Side-chain choices in a minibinder for a Nocardia TetR/AcrR family regulator

A largely helical site rich in leucine, valine and aromatic residues poses a problem of fit: a binder must cover the nonpolar surface without crowding it, while accommodating the charged groups nearby. Here that site belonged to a TetR/AcrR family transcriptional regulator from Nocardia, and the binder was a four-helix protein of 68 residues. All structures were modeled, so every effect on binding is a prediction rather than a measurement.

Target sequence: MPKVQGATAKRRYAKRLSPADRREQLLDTALSIVADSGFTAVSIAAVAERSEVTRPVVYDLFGSRDDILRELIDRESARMRAAVERSLAAVSTETTVAEAVSVGLGEFLAEVRSMPATWRLVYFPIDGVPPLLRERVGRARDELRTPLRHLFADWLSEHPAAAAEVDPDVLVQLLQGVIQTLARLVLDDPERYDSERVLALIAPLLTGPS

Starting binder: SDEDDEELAEFLGEFDDLGAKIGFLIFVYMATKDREDGMTDDDFRRLLRDPERFIDEWMDRFRRRFRR

Structure prediction before any mutation:
């Protein structure tokens, strides 16, 4: 006989969520567990305990620990894609390369700082990722390159001398490495590097002496 | 200012892997190639052909400018 009778009554009165809202709550919990203690700390029991729900509530929505982690990666990947899309939407088609980089990068770094656990989960994978999730994480990171590839392909089409010297896919990969380094700096050393400070440091190199 | 240039040199030191350094100089090339004081197409070729040597030379020029 489980001890559900007393706990069940309390939980019914304390919180009532739609299945979709409950799913979001449990994924937020899973994200916090990964952020605090890594992938190996995520379990049905750990999510239930920290969310203050019963294990059957978690099982109703997720069939297993691996399902929680797969859905978590998918959700956080979608949040990352949306942040990149918002950052690129801020770029005017009539700006210089230096201005486009400044506006787009500034918006991007602000997005990174607003959801640090998301970016650490997918962009900087923590040890203990199950092998099947490594491919999923890798695919999510590769998807972030698509909008950058389009942006730089347009630039290369207008600069054939440069296009003759570099494979567009290699170019995008190298430039993504810069973006990843900057994201790490604002995540790991936020007191020294906010987005305005990073932009102020690189602006003279991109716009020339003033 | 000398203070801003010194901070920039310290910031560039945070790019500690070769790929990130190459990528950063490619950004500089893209932004500056049409300027008289910018990276040239020949600089871009040298960066791609011998990146470690080019980066070392570029960083040395940068440090000399901003050591004062």
């Amino acid at each position: 006989m489980p001890k559900v009778q007393g706990a069940t009554a309390k939980r019914r009165y304390a919180k009532r969520l739609s299945p979709a809202d409950r799913r979001e709550q449990l994924l937020d919990t899973a994200l916090s567990i990964v952020a605090d203690s890594g992938f190996t700390a995520v379990s049905i029991a750990a999510v239930a305990e920290r969310s203050e729900v019963t294990r059957p509530v978690v099982y109703d929505l997720f069939g297993s620990r691996d399902d929680i982690l797969r859905e978590l990666i998918d959700r956080e990947s979608a949040r990352m894609r949306a942040a990149v899309e918002r950052s690129l939407a801020a770029v005017s088609t009539e700006t210089t390369v230096a201005e486009a980089v400044s506006v787009g990068l500034g918006e991007f770094l602000a997005e990174v700082r607003s959801m640090p656990a998301t970016w650490r989960l997918v962009y900087f994978p923590i040890d203990g990722v199950p092998p099947l999730l490594r491919e999923r994480v890798g695919r999510a990171r590769d998807e972030l390159r698509t909008p950058l590839r389009h942006l730089f392909a347009d630039w290369l089409s207008e600069h054939p001398a440069a296009a003759a010297e570099v494979d567009p896919d290699v170019l995008v990969q190298l430039l993504q490495g810069v973006i990843q380094t900057l994201a790490r700096l604002v995540l790991d050393d936020p007191e020294r590097y906010d987005s305005e400070r990073v932009l102020a440091l690189i602006a003279p190199l991109l716009t020339g002496p003033s | 200012s000398d203070e801003d240039d010194e901070e920039l040199a310290e910031f560039l030191g945070e790019f500690d892997d070769l790929g990130a350094k190459i990528g950063f100089l490619i950004f500089v090339y893209m932004a500056t190639k049409d300027r008289e004081d910018g990276m040239t197409d020949d600089d871009f070729r040298r960066l791609l052909r011998d990146p470690e040597r080019f980066i070392d030379e570029w960083m040395d020029r940068f440090r000399r400018r901003f050591r004062r």

Each variant was compared with the parent sequence, the best design up to that point. Below, residues numbered up to 68 are the binder's, and all higher numbers are the target's.

1. E14Y+M30I left predicted binding about the same. In helix 1, Y14 lay against target L185 as the glutamate had. In helix 2, I30 kept methionine's contacts with F152 and W155 and added L175, suggesting that either nonpolar side chain suited this aromatic patch. Neither change was kept.

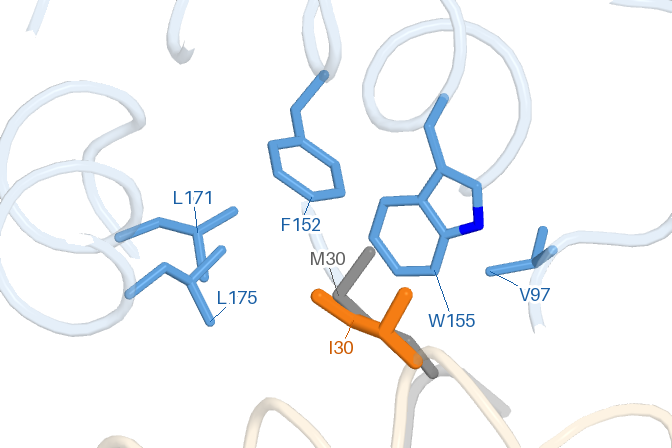
M30I near target F152, W155 and L175, with the old side chain gray, the new one orange and target residues blue. These views use one predicted model apiece and draw its polar contacts as dashes; some don't hold up in repeat predictions, and the text doesn't count them.

2. F27L was predicted to boost binding and entered the parent sequence. From helix 2, phenylalanine had touched target V101, F152, L175 and V178, whereas leucine retained only V101. Fewer contacts did not explain the gain, although the smaller hydrophobic residue may have fitted with less strain.

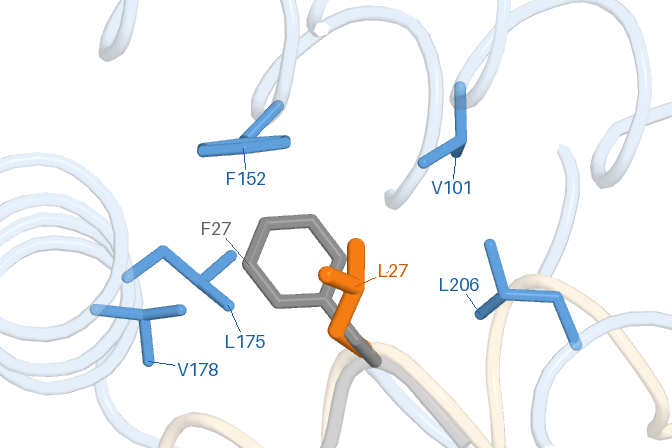
F27L among target V101, F152, L175 and V178.

3. M30R+L48E was strongly disfavored by the calculation and was discarded. Residue 30 left target F152 and W155 for A162, residue 48 in helix 3 nearly lost contact with E165, and the binder shifted. Charge at the aromatic patch or repulsion between the glutamates could have been responsible.

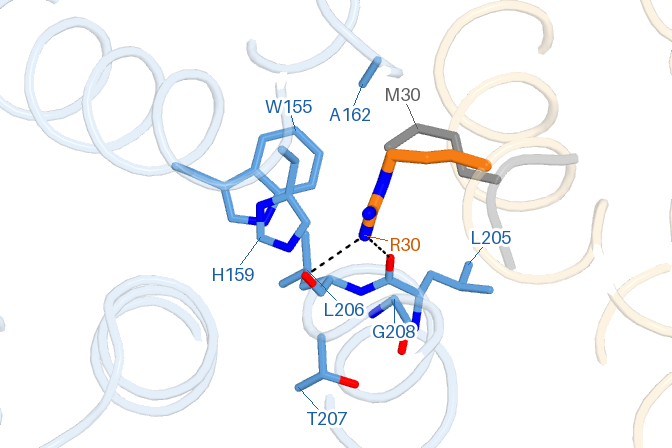
M30R near target W155, H159 and A162, with the old binder superimposed on the new pose.

4. F44K gave a much poorer predicted binder and was dropped. The helix 3 phenylalanine had rested against target A162, E165 and V166. Lysine formed a salt bridge with E165 instead, which apparently could not compensate for placing a charge where a nonpolar group had been.

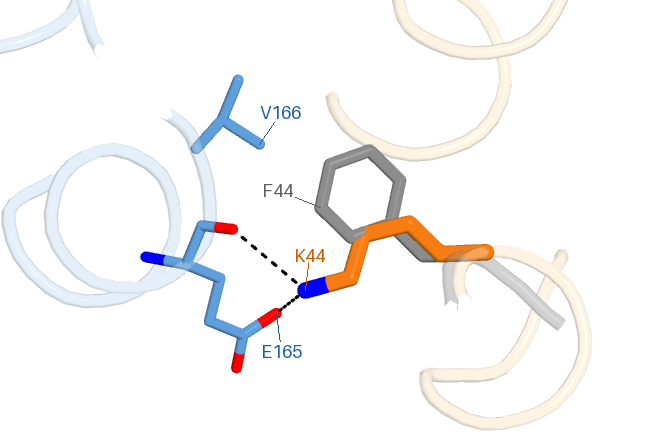
F44K beside target E165 and V166, with the old binder overlaid on the new pose.

5. G23A was predicted to be severely damaging, so glycine stayed. This helix 2 residue had only grazed target L174, L175 and V178, yet with alanine no reliable binding arrangement emerged. The helix probably approached the target too closely to admit even a methyl group.

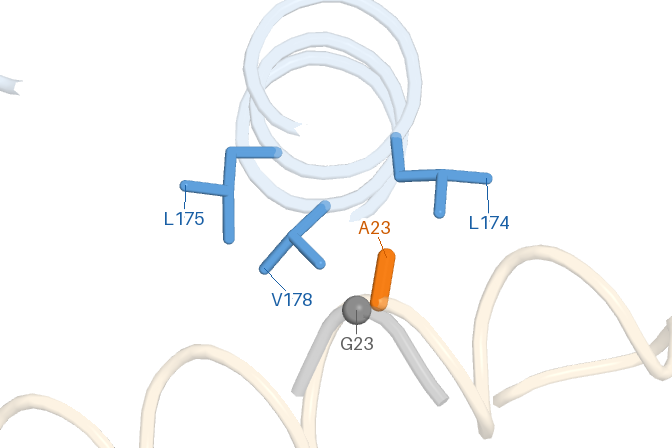
G23A with target L174, L175 and V178.

6. I22T+K33Y was predicted to be tolerated but was not adopted. Residue 22 in helix 2 remained at the fringe of target L174. Tyrosine at loop position 33 met W155 and H159 just as lysine had, so its ring seemingly offered nothing beyond lysine's hydrocarbon stem.

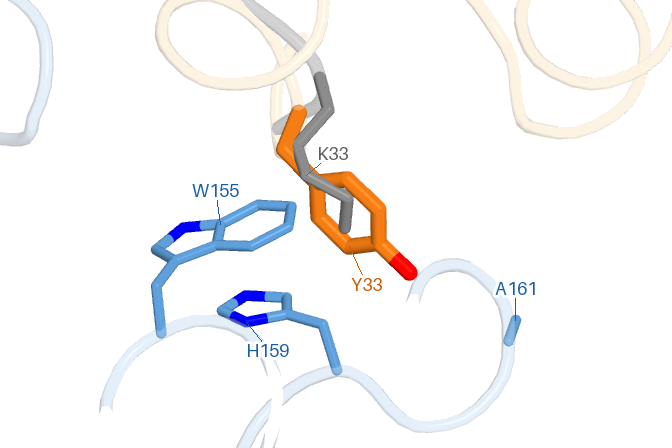
K33Y next to target W155 and H159.

7. L27R was predicted to diminish binding sharply, and leucine was retained. L27 had contacted target V101, whereas the arginine variant could not be placed with confidence. A long, charged side chain was presumably too costly to bury in these hydrophobic surroundings.

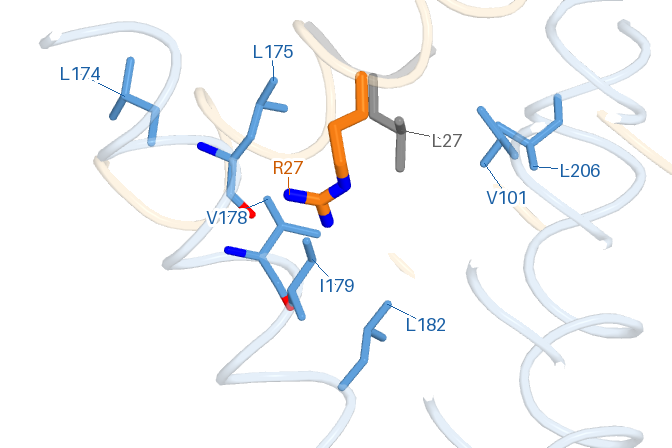
L27R near target V101, L175 and V178, with the variant laid onto the earlier design's pose.

8. D4Y was favored by the calculation and was carried forward. Aspartate, early in helix 1, had made no steady target contact. Tyrosine lay against L201 and P204 and hydrogen-bonded to the L201 backbone, while binder L8 gained contact with L205. The benefit plausibly came from extending the interface.

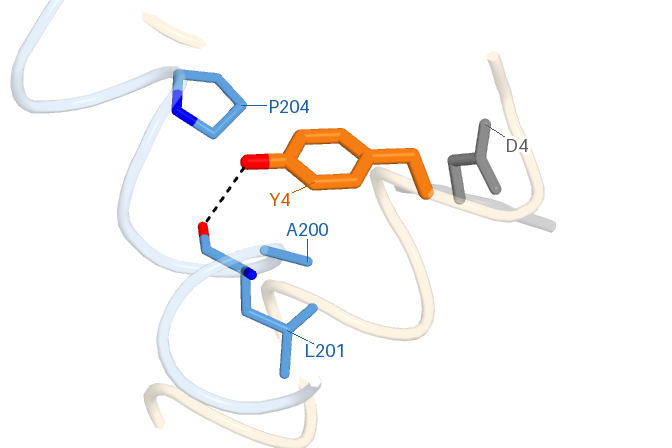
D4Y beside target A200, L201 and P204.

9. F24V+R35Y was a poorer predicted binder and was set aside. In helix 2, valine kept target V178 but lost phenylalanine's reach to I202 and L205. In the following loop, tyrosine touched T207 and G208 but lacked arginine's hydrogen bonds to the L206 and T207 backbone. Binder Y4 also exchanged L201 and P204 for L205 and G208, so no single cause could be assigned.

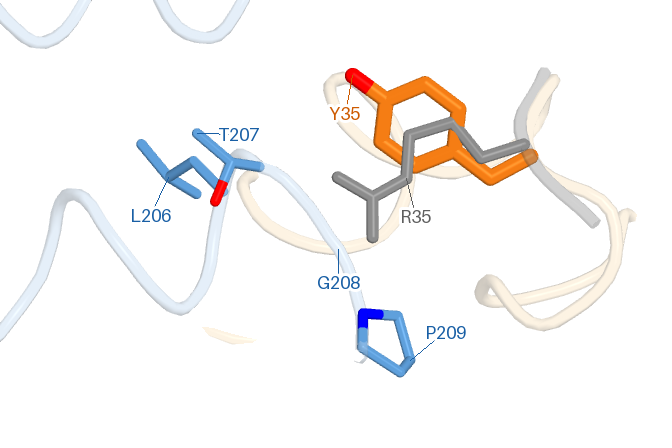
R35Y alongside target L206, T207 and G208.

10. Y4W was disfavored by the calculation, leaving tyrosine in place. Tryptophan still touched target P204 but lost both the packing and the backbone hydrogen bond at L201. Tyrosine's shape and hydroxyl group therefore seemed to matter more than aromatic size.

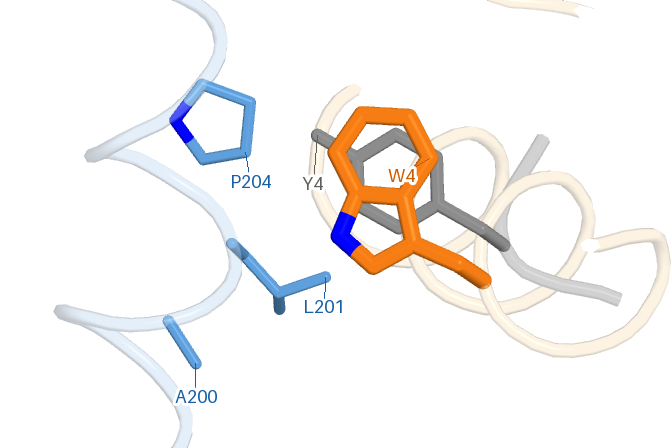
Y4W with target A200, L201 and P204.

11. T32N was neutral in the calculation and was not kept. At the end of helix 2, threonine's packing against target L206 gave way to a hydrogen bond from asparagine to the L205 backbone, apparently an even trade.

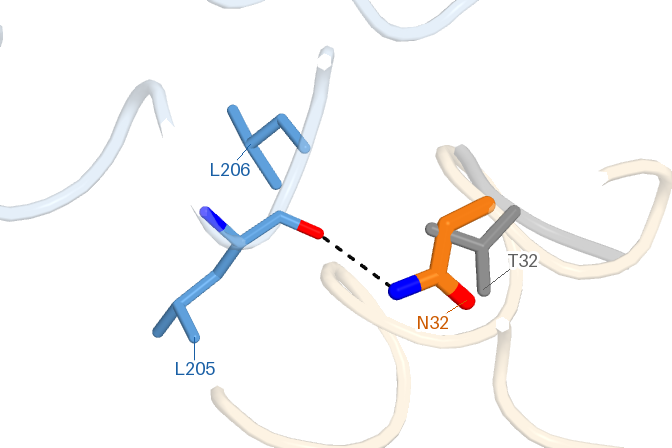
T32N near target L205 and L206.

12. F62M made little difference to predicted binding, and the parent sequence stood. Methionine in helix 4 covered target L205 as phenylalanine had, and binder F66 joined it there. This contact did not appear to need a ring at position 62.

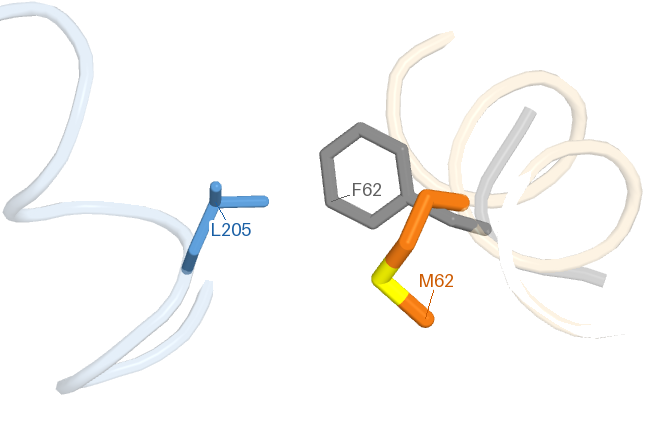
F62M beside target L205.

13. D37K was predicted to be tolerated, without a gain to carry forward. The loop aspartate had only brushed target G208 and P209, whereas lysine settled against P209. Neither target residue is charged, which may explain why reversing the charge mattered so little.

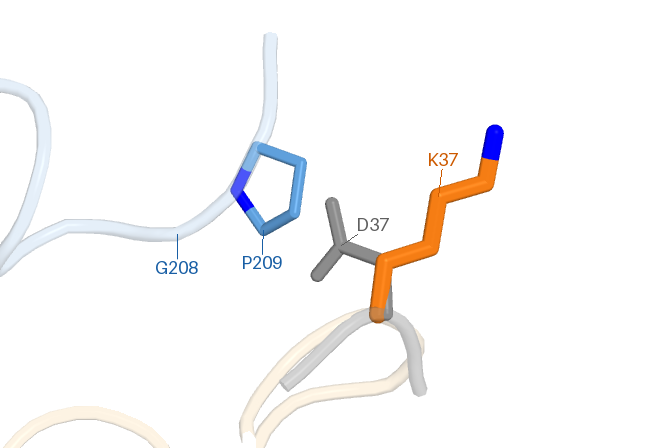
D37K next to target G208 and P209.

14. D41V gave an equivalent predicted binder and was not retained. Both side chains made only glancing contact from helix 3 with target A161, so valine probably buried little additional surface.

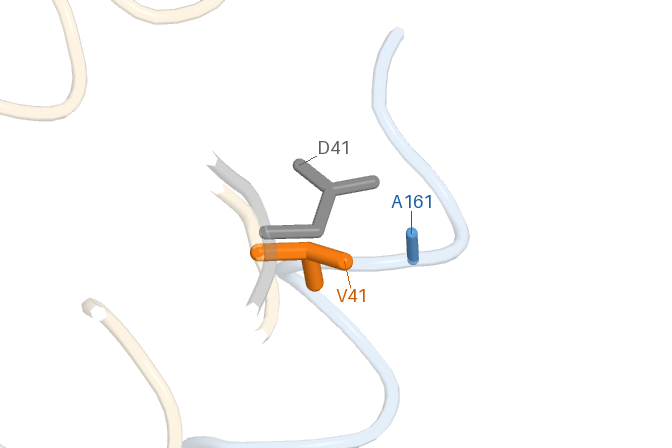
D41V near target A161.

15. F44V was predicted to be tolerated, and the parent sequence was unchanged. Valine gave up the ring's packing on target A162, E165 and V166, scarcely reaching the last two. Set beside F44K, this suggested that nonpolar character mattered more here than bulk.

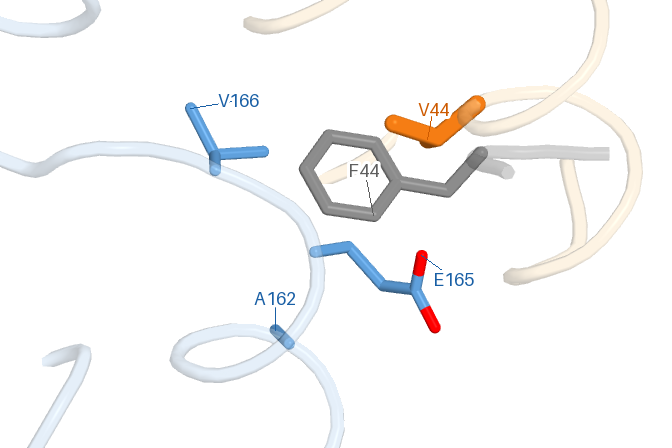
F44V with target A162, E165 and V166.

16. E10Q left predicted binding essentially unaltered and was not adopted. The salt bridge from helix 1 to target R192 became a hydrogen bond, implying that a neutral polar partner served about as well as a charged one.

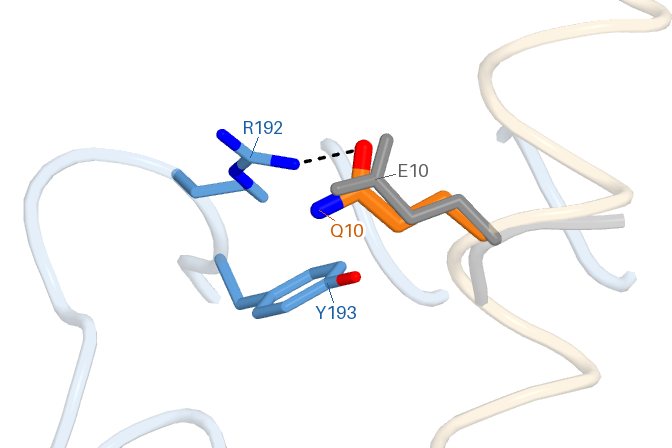
E10Q beside target R192 and Y193.

17. F44L+F62Q was predicted to be advantageous, and both changes entered the parent sequence. Leucine kept target A162 and E165 but released V166, while glutamine preserved the contact with L205. Elsewhere, binder E14 gained Y193 and F66 gained L205, while I26 lost L175. These contacts did not clearly explain the improvement, and neither change was tested alone.

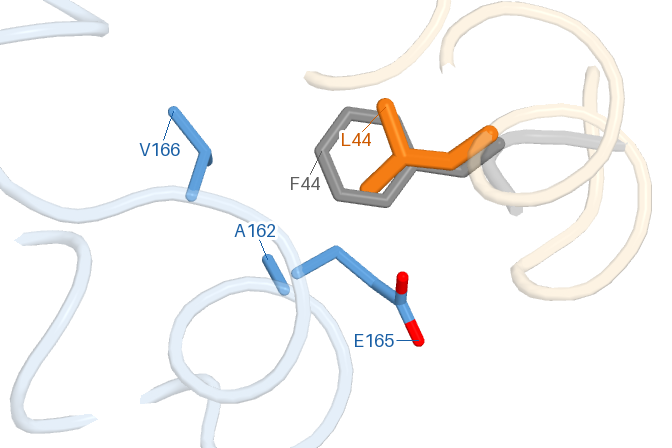
F44L alongside target A162, E165 and V166.

18. F24P was heavily disfavored by the calculation and was rejected. Phenylalanine had spanned target V178, I202 and L205, but proline yielded no dependable model of the complex. Lacking both the aromatic ring and a backbone amide hydrogen, proline likely removed that packing and disturbed helix 2.

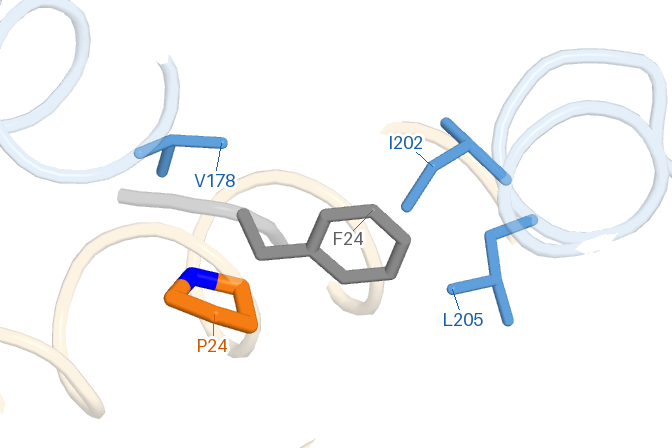
F24P with target V178, I202 and L205.

The best design overall was variant 17, which carried D4Y+F27L+F44L+F62Q. It was a far better predicted binder than the starting sequence, and its interface was modeled with confidence.

Final binder: SDEYDEELAEFLGEFDDLGAKIGFLILVYMATKDREDGMTDDDLRRLLRDPERFIDEWMDRQRRRFRR

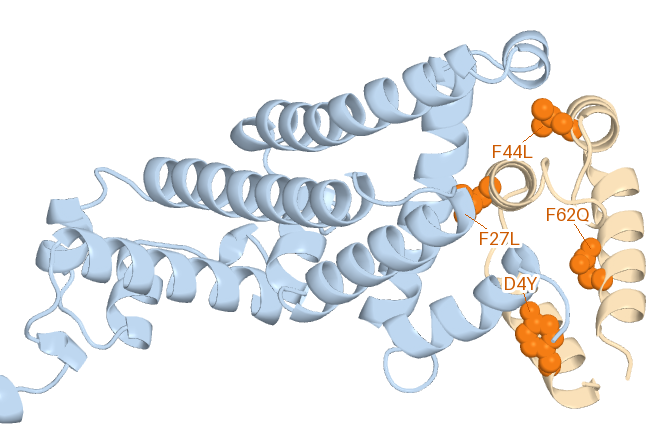
The final complex, with the target pale blue, the binder pale orange and the side chains of D4Y, F27L, F44L and F62Q as orange spheres.

Taken together, the predictions favored a largely nonpolar interface with carefully sized side chains. Binder F11, F15 and F24 covered the hydrophobic surface around target V178, L182, I202 and L205, although F11 and F15 were never varied. Along helix 2, the calculation preferred glycine at 23 and leucine at 27, and it accepted methionine or isoleucine at 30 against F152 and W155. It also favored tyrosine at 4, for packing and a backbone hydrogen bond at L201, and a nonpolar residue at 44, with leucine there and glutamine at 62 the best combination tried. Positions 10, 14, 22, 32, 33, 37 and 41 tolerated the alternatives tested.

The predictions argued against enlarging residue 23, putting proline at 24 or tryptophan at 4, and placing positive charge at 27 or 44, even where a salt bridge could form. On the less direct evidence of paired changes, they also discouraged introducing charges at 30 and 48, and shrinking F24 while giving up the hydrogen bonds from R35 to the target backbone.